The target is an EthD domain-containing protein from Dothideomycetes fungi. Its modelled site spanned an acidic patch, a proline-rich loop, a strand with a neighbouring helix, and a pocket lined with aromatic and aliphatic side chains.

Target sequence: MANPNIKGPGMLYVTSRIAQKDIMTEEVFMKWYDEDHIAEIIETDGISDAYRYIDEDKNASKPYLAFYPMPDIAFTQGPEFKKIRVKSDLLPGSGLCFDLADFDVRYYGLTEKEGNRKGPAAGLVTAGIEPAAGTTDDAVEKWYKTEHLENISKLPGYQRSTFYKLLYARTNAQSRALKGLPTTEEPAPEPPTLQAIHEFDRVVKIEELKEMKETKKAREILGNAEQTEFCVFRLIKAHGEKKFFD

The starting design was a 64-residue minibinder with two helices and a C-terminal tail: MESLEEIRKRVYRIYVELSAEILKGNAGSPRAKALRAALSEAFETYDLAFFGYYQGADDPRLVV

Predicted starting complex, target first:
Amino acid sequence: MANPNIKGPGMLYVTSRIAQKDIMTEEVFMKWYDEDHIAEIIETDGISDAYRYIDEDKNASKPYLAFYPMPDIAFTQGPEFKKIRVKSDLLPGSGLCFDLADFDVRYYGLTEKEGNRKGPAAGLVTAGIEPAAGTTDDAVEKWYKTEHLENISKLPGYQRSTFYKLLYARTNAQSRALKGLPTTEEPAPEPPTLQAIHEFDRVVKIEELKEMKETKKAREILGNAEQTEFCVFRLIKAHGEKKFFD
Amino acid sequence: MESLEEIRKRVYRIYVELSAEILKGNAGSPRAKALRAALSEAFETYDLAFFGYYQGADDPRLVV
């Protein structure tokens, strides 16, 4: 039975790494993602565009990003979403993506959108924050929307910001468990509740972000946060209508 | 009755405690074992709260 409270604009936000590098190359992984999996997804009634990015940090544990904006996240609760395949003849070995790559999947609800896109962004700056136990979501969001957004929006090439709250997340191990498959005993990572995506017409250098994270207010909010996650991404490929909430 | 946000925060707290035990070198301890069981039960609750009840053996949403 679908959850009636899961509705409104949102996205599926997926990070991954290739886990079986001896049998799956990056070329094969990207071909499957682009030509089979995403191709199937964007043919649905609920998802009309998709984006693949790569983390600029060479030490990123899960450097591949794929995300799927949706006018209504309720689509993820319906039968058409659940029919999307996770096995493919394009994949080696078992053909099951969960055997070959480690996927961390997040469902986000869109909370705010500011600024104007001009096509798919060449680069993203993302910020994830889990507020301190004594700090409200509102306090962190106020800092985002005042000081931090002002500083981000002054960087050359800035286009637009979108803001989200986490609805649900699962690791690759949890996805395997849902399939009735053997799972790892590693703890399930929990991503931050608050997420922001900042779109640019270029790839931002991480050094450009340093001073804005070191202001007095930033140190207070970020220094007390239970978790922070700051990433810079470069566009690999955009798919479909490419509206991204436009 | 526990909201989706309350369930998520509870899952988060268990994960943090389990991770702390692992970093101390206690991954195989009785406490770590209890925390893994609690995490599994909390995540099952989270799954049901987000997806609702599902029909059949393999009806969860697994899109990547």

Every effect on binding reported here came from a calculation on a computed structure, and none was measured in an experiment.

## Mutant 1: E5R, F43M, R61N

With E5R, F43M and R61N, predicted affinity rose sharply over the starting design. In binder helix 1, E5 had sat near the like-charged target D137, whereas R5 formed salt bridges with target E130 and D137 and a hydrogen bond to T193. In helix 2, M43 kept the contact with target Q174. In the tail, R61 had hydrogen-bonded to target T76, Q77 and R170, while N61 only grazed K82.

Turning repulsion into attraction at position 5 is the most plausible explanation, though it was not tested alone. All three mutations went into the running best.

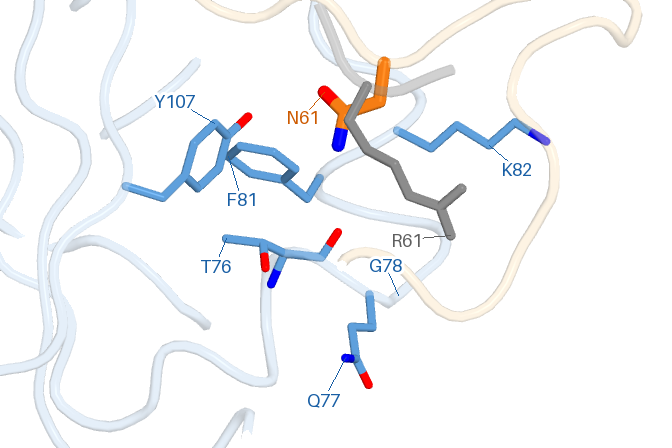
R61N, with the old side chain in gray, the new one in orange, and target residues including Q77, F81 and K82 in blue. Dashes in these pictures mark polar contacts in a single prediction; some don't hold up in repeat predictions, and the text doesn't count them.

## Mutant 2: R36M, A49L, F50M

Combining R36M, A49L and F50M in helix 2 greatly reduced predicted binding. Binder F50 had nestled against target I6, Y107, L167 and Y168, but M50 hardly reached Y168. L49 lost a backbone hydrogen bond to target N3, and position 36 had no stable partner before or after. The binder also shifted, breaking the salt bridge from its R8 to target E130. Losing the aromatic ring probably contributed, and the set was dropped.

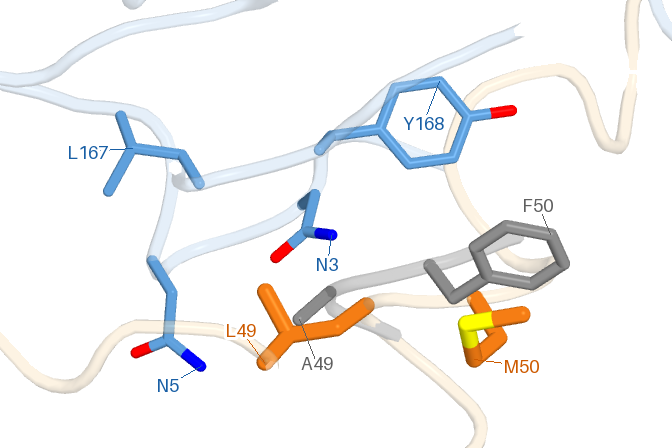
F50M and A49L near target N3, L167 and Y168, with the old binder laid onto the new pose.

## Mutant 3: Y46L

Y46L made the design far less likely to bind, by the model. Y46, in binder helix 2, had rested against target Y168 and hydrogen-bonded to the backbone of A169. Leucine has neither the ring nor the hydroxyl, which may be why the mutant could not be placed reliably on the target. Tyrosine stayed.

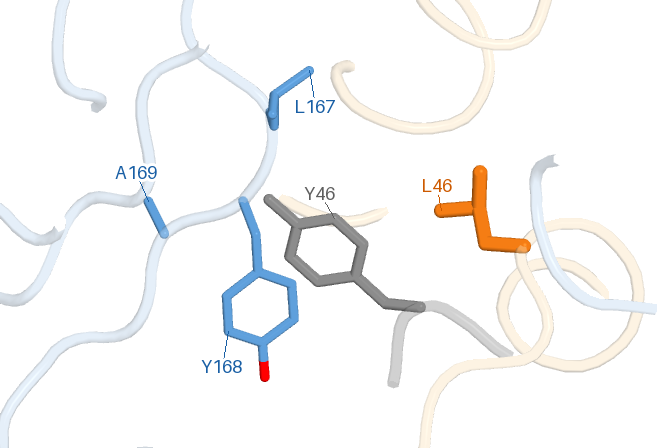
Y46L laid onto the earlier pose, beside target L167, Y168 and A169.

## Mutant 4: Y12F, Y46F, A57D

Y12F, Y46F and A57D together caused a steep fall in predicted affinity. The binder moved, and its residue 12 slid from target P189 and E190 to P187, A188 and P189. F46 lost the hydrogen bond to target A169 and left Y168 for Q174. A new salt bridge from D57 in the tail to target K82 evidently did not compensate. Either missing hydroxyl could have mattered, and none of the mutations was kept.

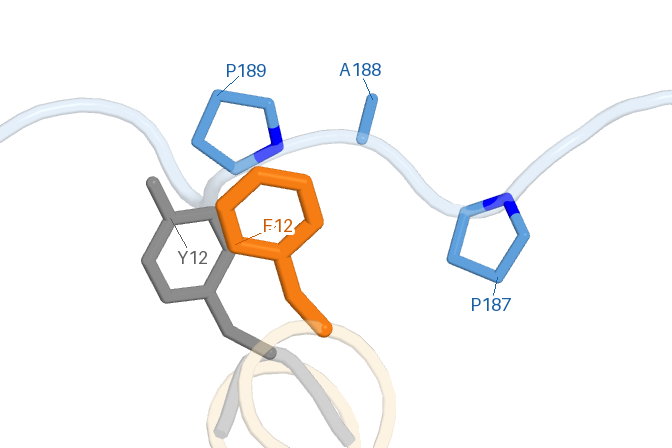
Y12F near target P187, A188 and P189, with the old binder laid onto the new pose.

## Mutant 5: M43F

M43F, a return to the starting residue, increased predicted affinity and gave a new running best. Both side chains touched target Q174, but the rigid ring may have seated helix 2 better. Elsewhere, binder Y12 gained contact with target T171 and P191, and binder D59 paired with target K179. The first mutant's gain therefore probably came from E5R, R61N or both.

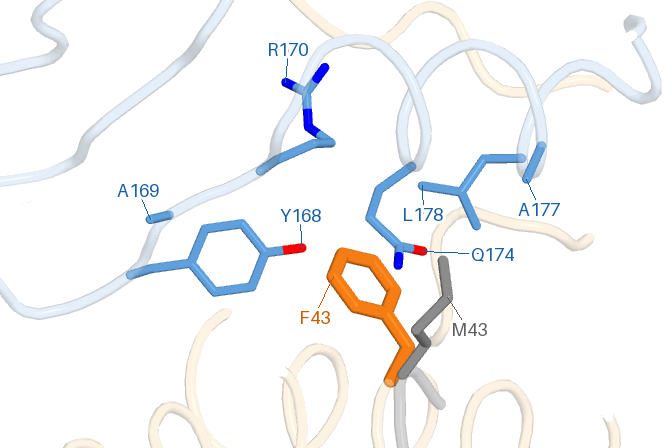
M43F among target residues including R170, Q174 and L178.

## Mutant 6: Y15R, A49S

With Y15R and A49S, predicted binding was reduced, and the pair was discarded. Y15 in helix 1 had lain against target A173 and P187 and hydrogen-bonded to the A188 backbone, while R15 made only glancing contacts. S49 kept the backbone hydrogen bond to target N3. That points tentatively to position 15, where a flat ring should suit alanine and proline better than a flexible, charged chain.

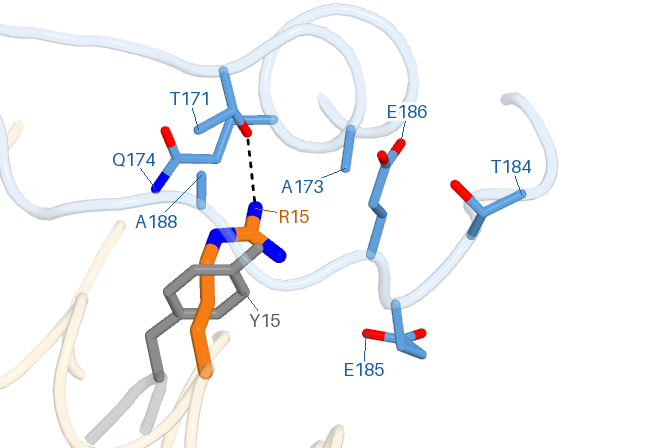
Y15R with target T171, A173, Q174, T184 and A188.

## Mutant 7: R8K, F51H

R8K plus F51H lowered predicted affinity by a wide margin, leaving no dependable model of the complex. Binder R8 had formed salt bridges with target E130 and E190 and a hydrogen bond to T193. Lysine keeps the charge but lacks the broad guanidinium group that can span such partners. Histidine, meanwhile, is more polar than F51, which had leaned on target T76, Y107 and Y168. Either change could have been responsible, and neither was retained.

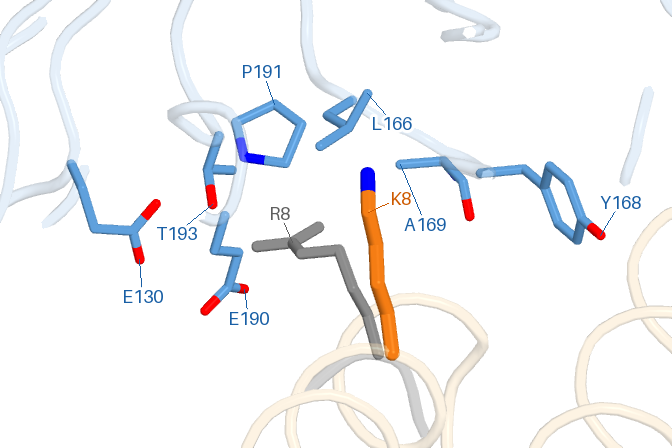
R8K laid onto the earlier pose, near target E130, L166, E190 and T193.

## Mutant 8: P60F

After P60F in the tail, predicted binding was much reduced. The backbone of P60 had hydrogen-bonded to target K179, whereas F60 lay against target K82, and binder N61 lost touch with target R85. Proline restricts the backbone, so a bulky, less constrained replacement may have rerouted the tail. P60 remained.

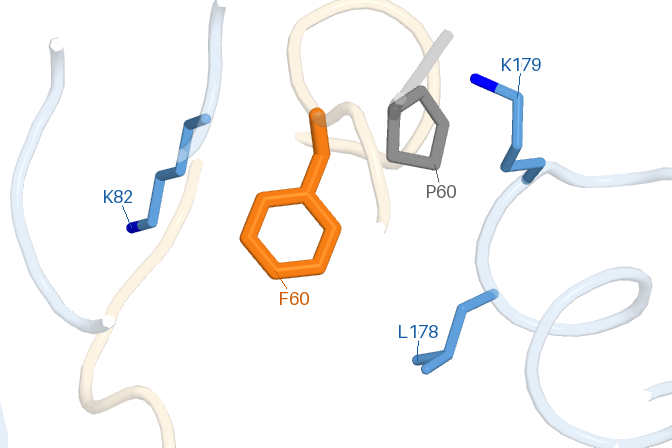
P60F beside target K82, L178 and K179.

## Mutant 9: Y12V, Y46F, L62A

The model rated the Y12V, Y46F and L62A combination far less likely to bind, and found no convincing placement for it. Binder Y12 had contacted target T171, E190 and P191, and binder L62 had touched target F98, R170, S175, L178 and K179. Both side chains shrank as position 46 lost its hydroxyl, so the costs could not be separated. The running best stood.

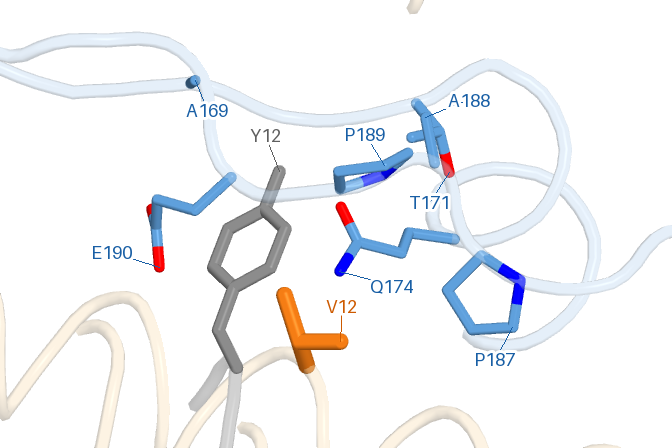
Y12V with target T171, P187, P189 and E190.

## Mutant 10: L4M, F50Y

L4M with F50Y produced a large decrease in predicted affinity and was not kept. In the running best, L4 in helix 1 touched target L167, and F50 occupied the adjoining hydrophobic patch. An added hydroxyl might be hard to bury there, but the mutant's position was too uncertain to show this, and L4M could also have contributed.

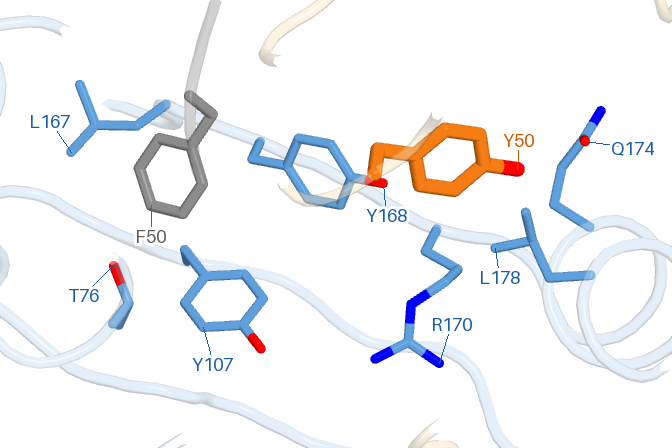
F50Y laid onto the earlier pose, near target T76, Y107, L167 and Y168.

## Mutant 11: L23E, Y46A, P60A

With L23E, Y46A and P60A, predicted affinity fell heavily. A46 lost the hydrogen bond to target A169 and scarcely reached Y168. L23 in helix 1 had brushed target E186, and E23 found no lasting partner, perhaps through charge repulsion. A60 preserved the backbone hydrogen bond to target K179. The clearest local loss was at position 46, though it was not isolated, and all three mutations were dropped.

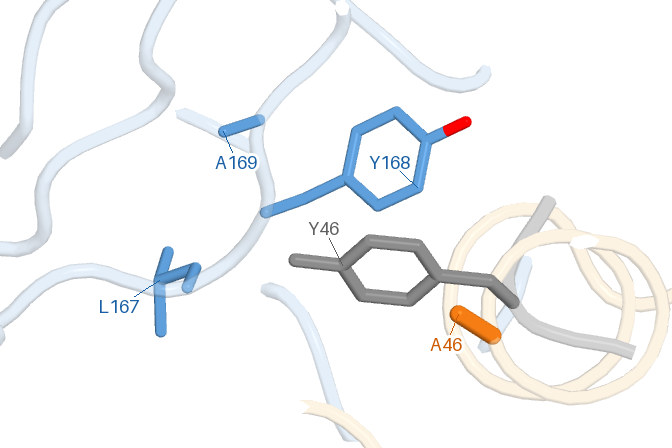
Y46A beside target L167, Y168 and A169.

## Mutant 12: N61K, V63I

N61K and V63I, both in the tail, improved predicted binding and joined the running best. I63 sat among the same target residues as valine had (L12, I41, F81 and I84), and its extra carbon may have filled that hydrophobic pocket better, although a backbone hydrogen bond to target R170 disappeared. N61 had contacted target K82, I84 and R85, while K61 had no consistent partner.

Farther away, binder Y12 gained a hydrogen bond to the backbone of target A188, and binder Y15 reached target Q174 and A177. The contacts did not settle which mutation helped.

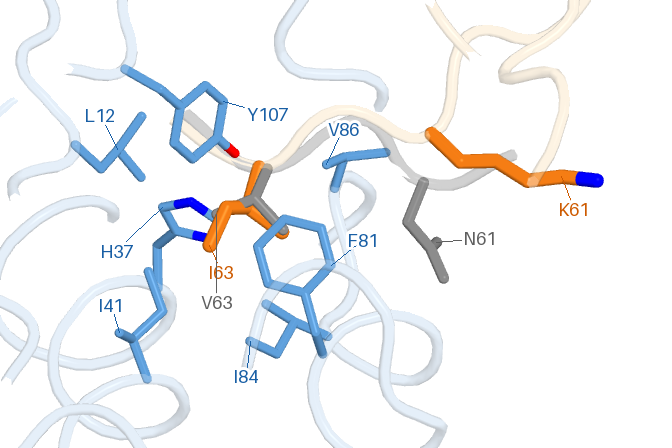
V63I and N61K with target L12, I41, F81 and I84.

## Mutant 13: Y46F, D47F, P60M

Y46F, D47F and P60M left predicted affinity far below that of the running best, with no trustworthy pose. Binder Y46 had hydrogen-bonded to the backbone of target L167 and A169, and binder D47 had made a hydrogen bond to target Y168 and a salt bridge with R170. Phenylalanine side chains can supply none of these, a likely reason for the drop. P60 had only skimmed target V86, but might have shaped the tail. Nothing was carried forward.

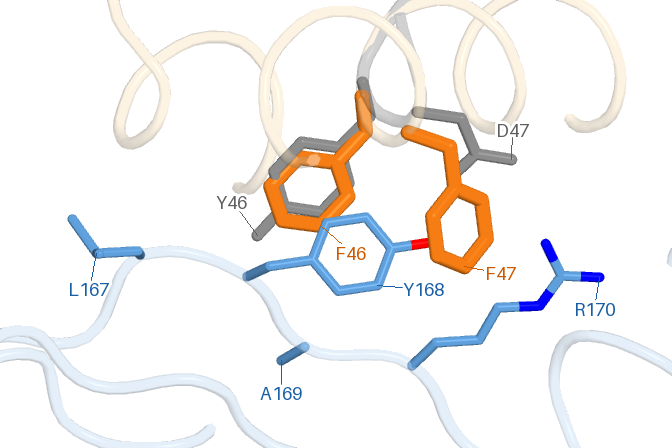
Y46F and D47F laid onto the earlier pose, along target L167, Y168, A169 and R170.

## Mutant 14: L23A, Y46F, D47P

For L23A, Y46F and D47P, predicted binding was strongly reduced, and the complex could not be modelled with confidence. In the running best, L23 lay along target T183 to E186, a stretch that alanine could hardly cover. The polar groups at binder positions 46 and 47 were again removed, and proline may also have distorted helix 2. This set was discarded too.

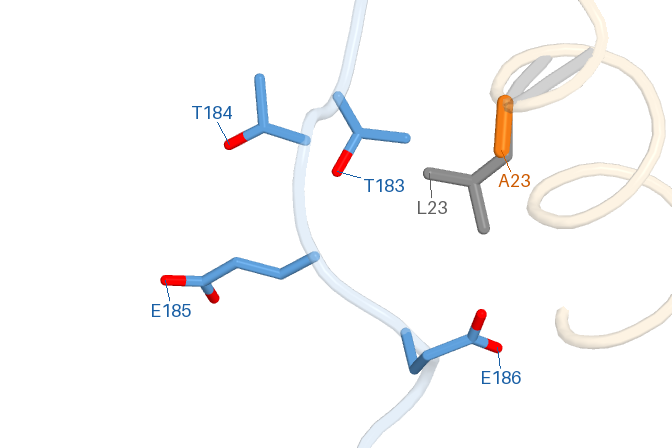
L23A laid onto the earlier pose, next to target T183, T184, E185 and E186.

## Mutant 15: F50G

F50G alone made binding much less likely, by the model, and was not adopted. Glycine removed the ring that had contacted target I6, T76, Y107, L167 and Y168, and it also tends to loosen helices. Without a reliable pose, those effects could not be told apart.

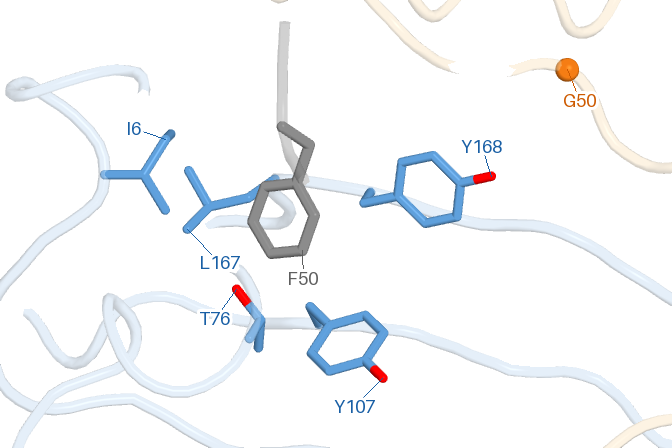
F50G laid onto the earlier pose, facing target I6, T76, Y107, L167 and Y168.

## Mutant 16: F50Y

With F50Y by itself, predicted affinity decreased sharply and the binder's placement was again uncertain. L4M was thus not needed for such a loss, at least in this background. Since tyrosine keeps the ring, the target patch around I6, Y107 and Y168 probably lacked either room or a partner for the hydroxyl. Phenylalanine stayed.

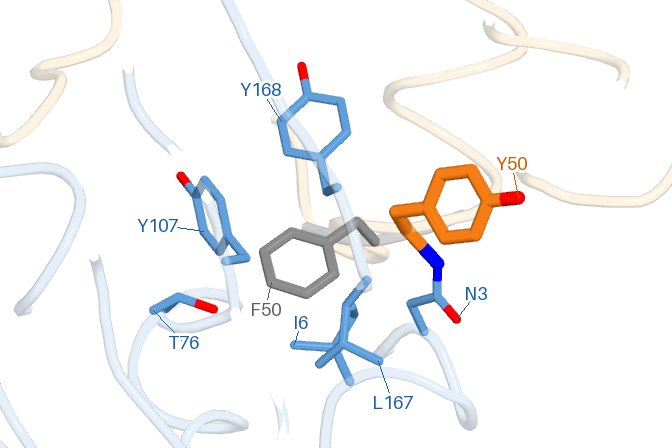
F50Y with target N3, I6, Y107 and Y168.

## What the predictions favor

The best design overall was mutant 12, which differed from the start by E5R, R61K and V63I and had far higher predicted affinity.

Final sequence: MESLREIRKRVYRIYVELSAEILKGNAGSPRAKALRAALSEAFETYDLAFFGYYQGADDPKLIV

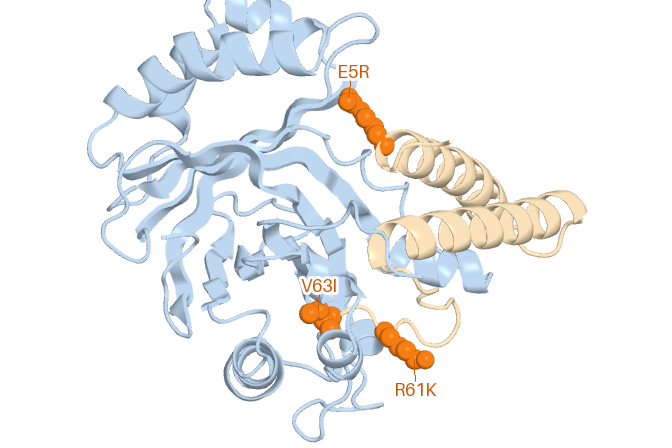
The whole final complex, with the target in pale blue, the binder in pale orange and the side chains that differ from the start as orange spheres.

On binder helix 1, the predictions favor positive charge (R5, R8 and K9) facing the acidic patch of target E130, D137 and E190, with binder Y12 and Y15 along the proline-rich loop. That advice rests on contacts and combined mutations.

Single mutations give firmer support on helix 2. Binder position 43 favors phenylalanine over methionine, 46 favors tyrosine over leucine, and 50 favors phenylalanine over both glycine and tyrosine. Every mutant lacking Y46 fared much worse, consistent with a need for its hydrogen bonding to the target backbone. Binder D47 and F51 complete the cluster around target Y168.

In the tail, the models favor proline at 60 and hydrophobic residues at 62 to 64, with I63 and V64 in the target's pocket, while position 61 seems not to need a direct contact. The things to avoid are negative charge facing the acidic patch, smaller or more polar replacements for the interface aromatics, loss of the polar groups at 46 and 47, and a bulky residue at 60.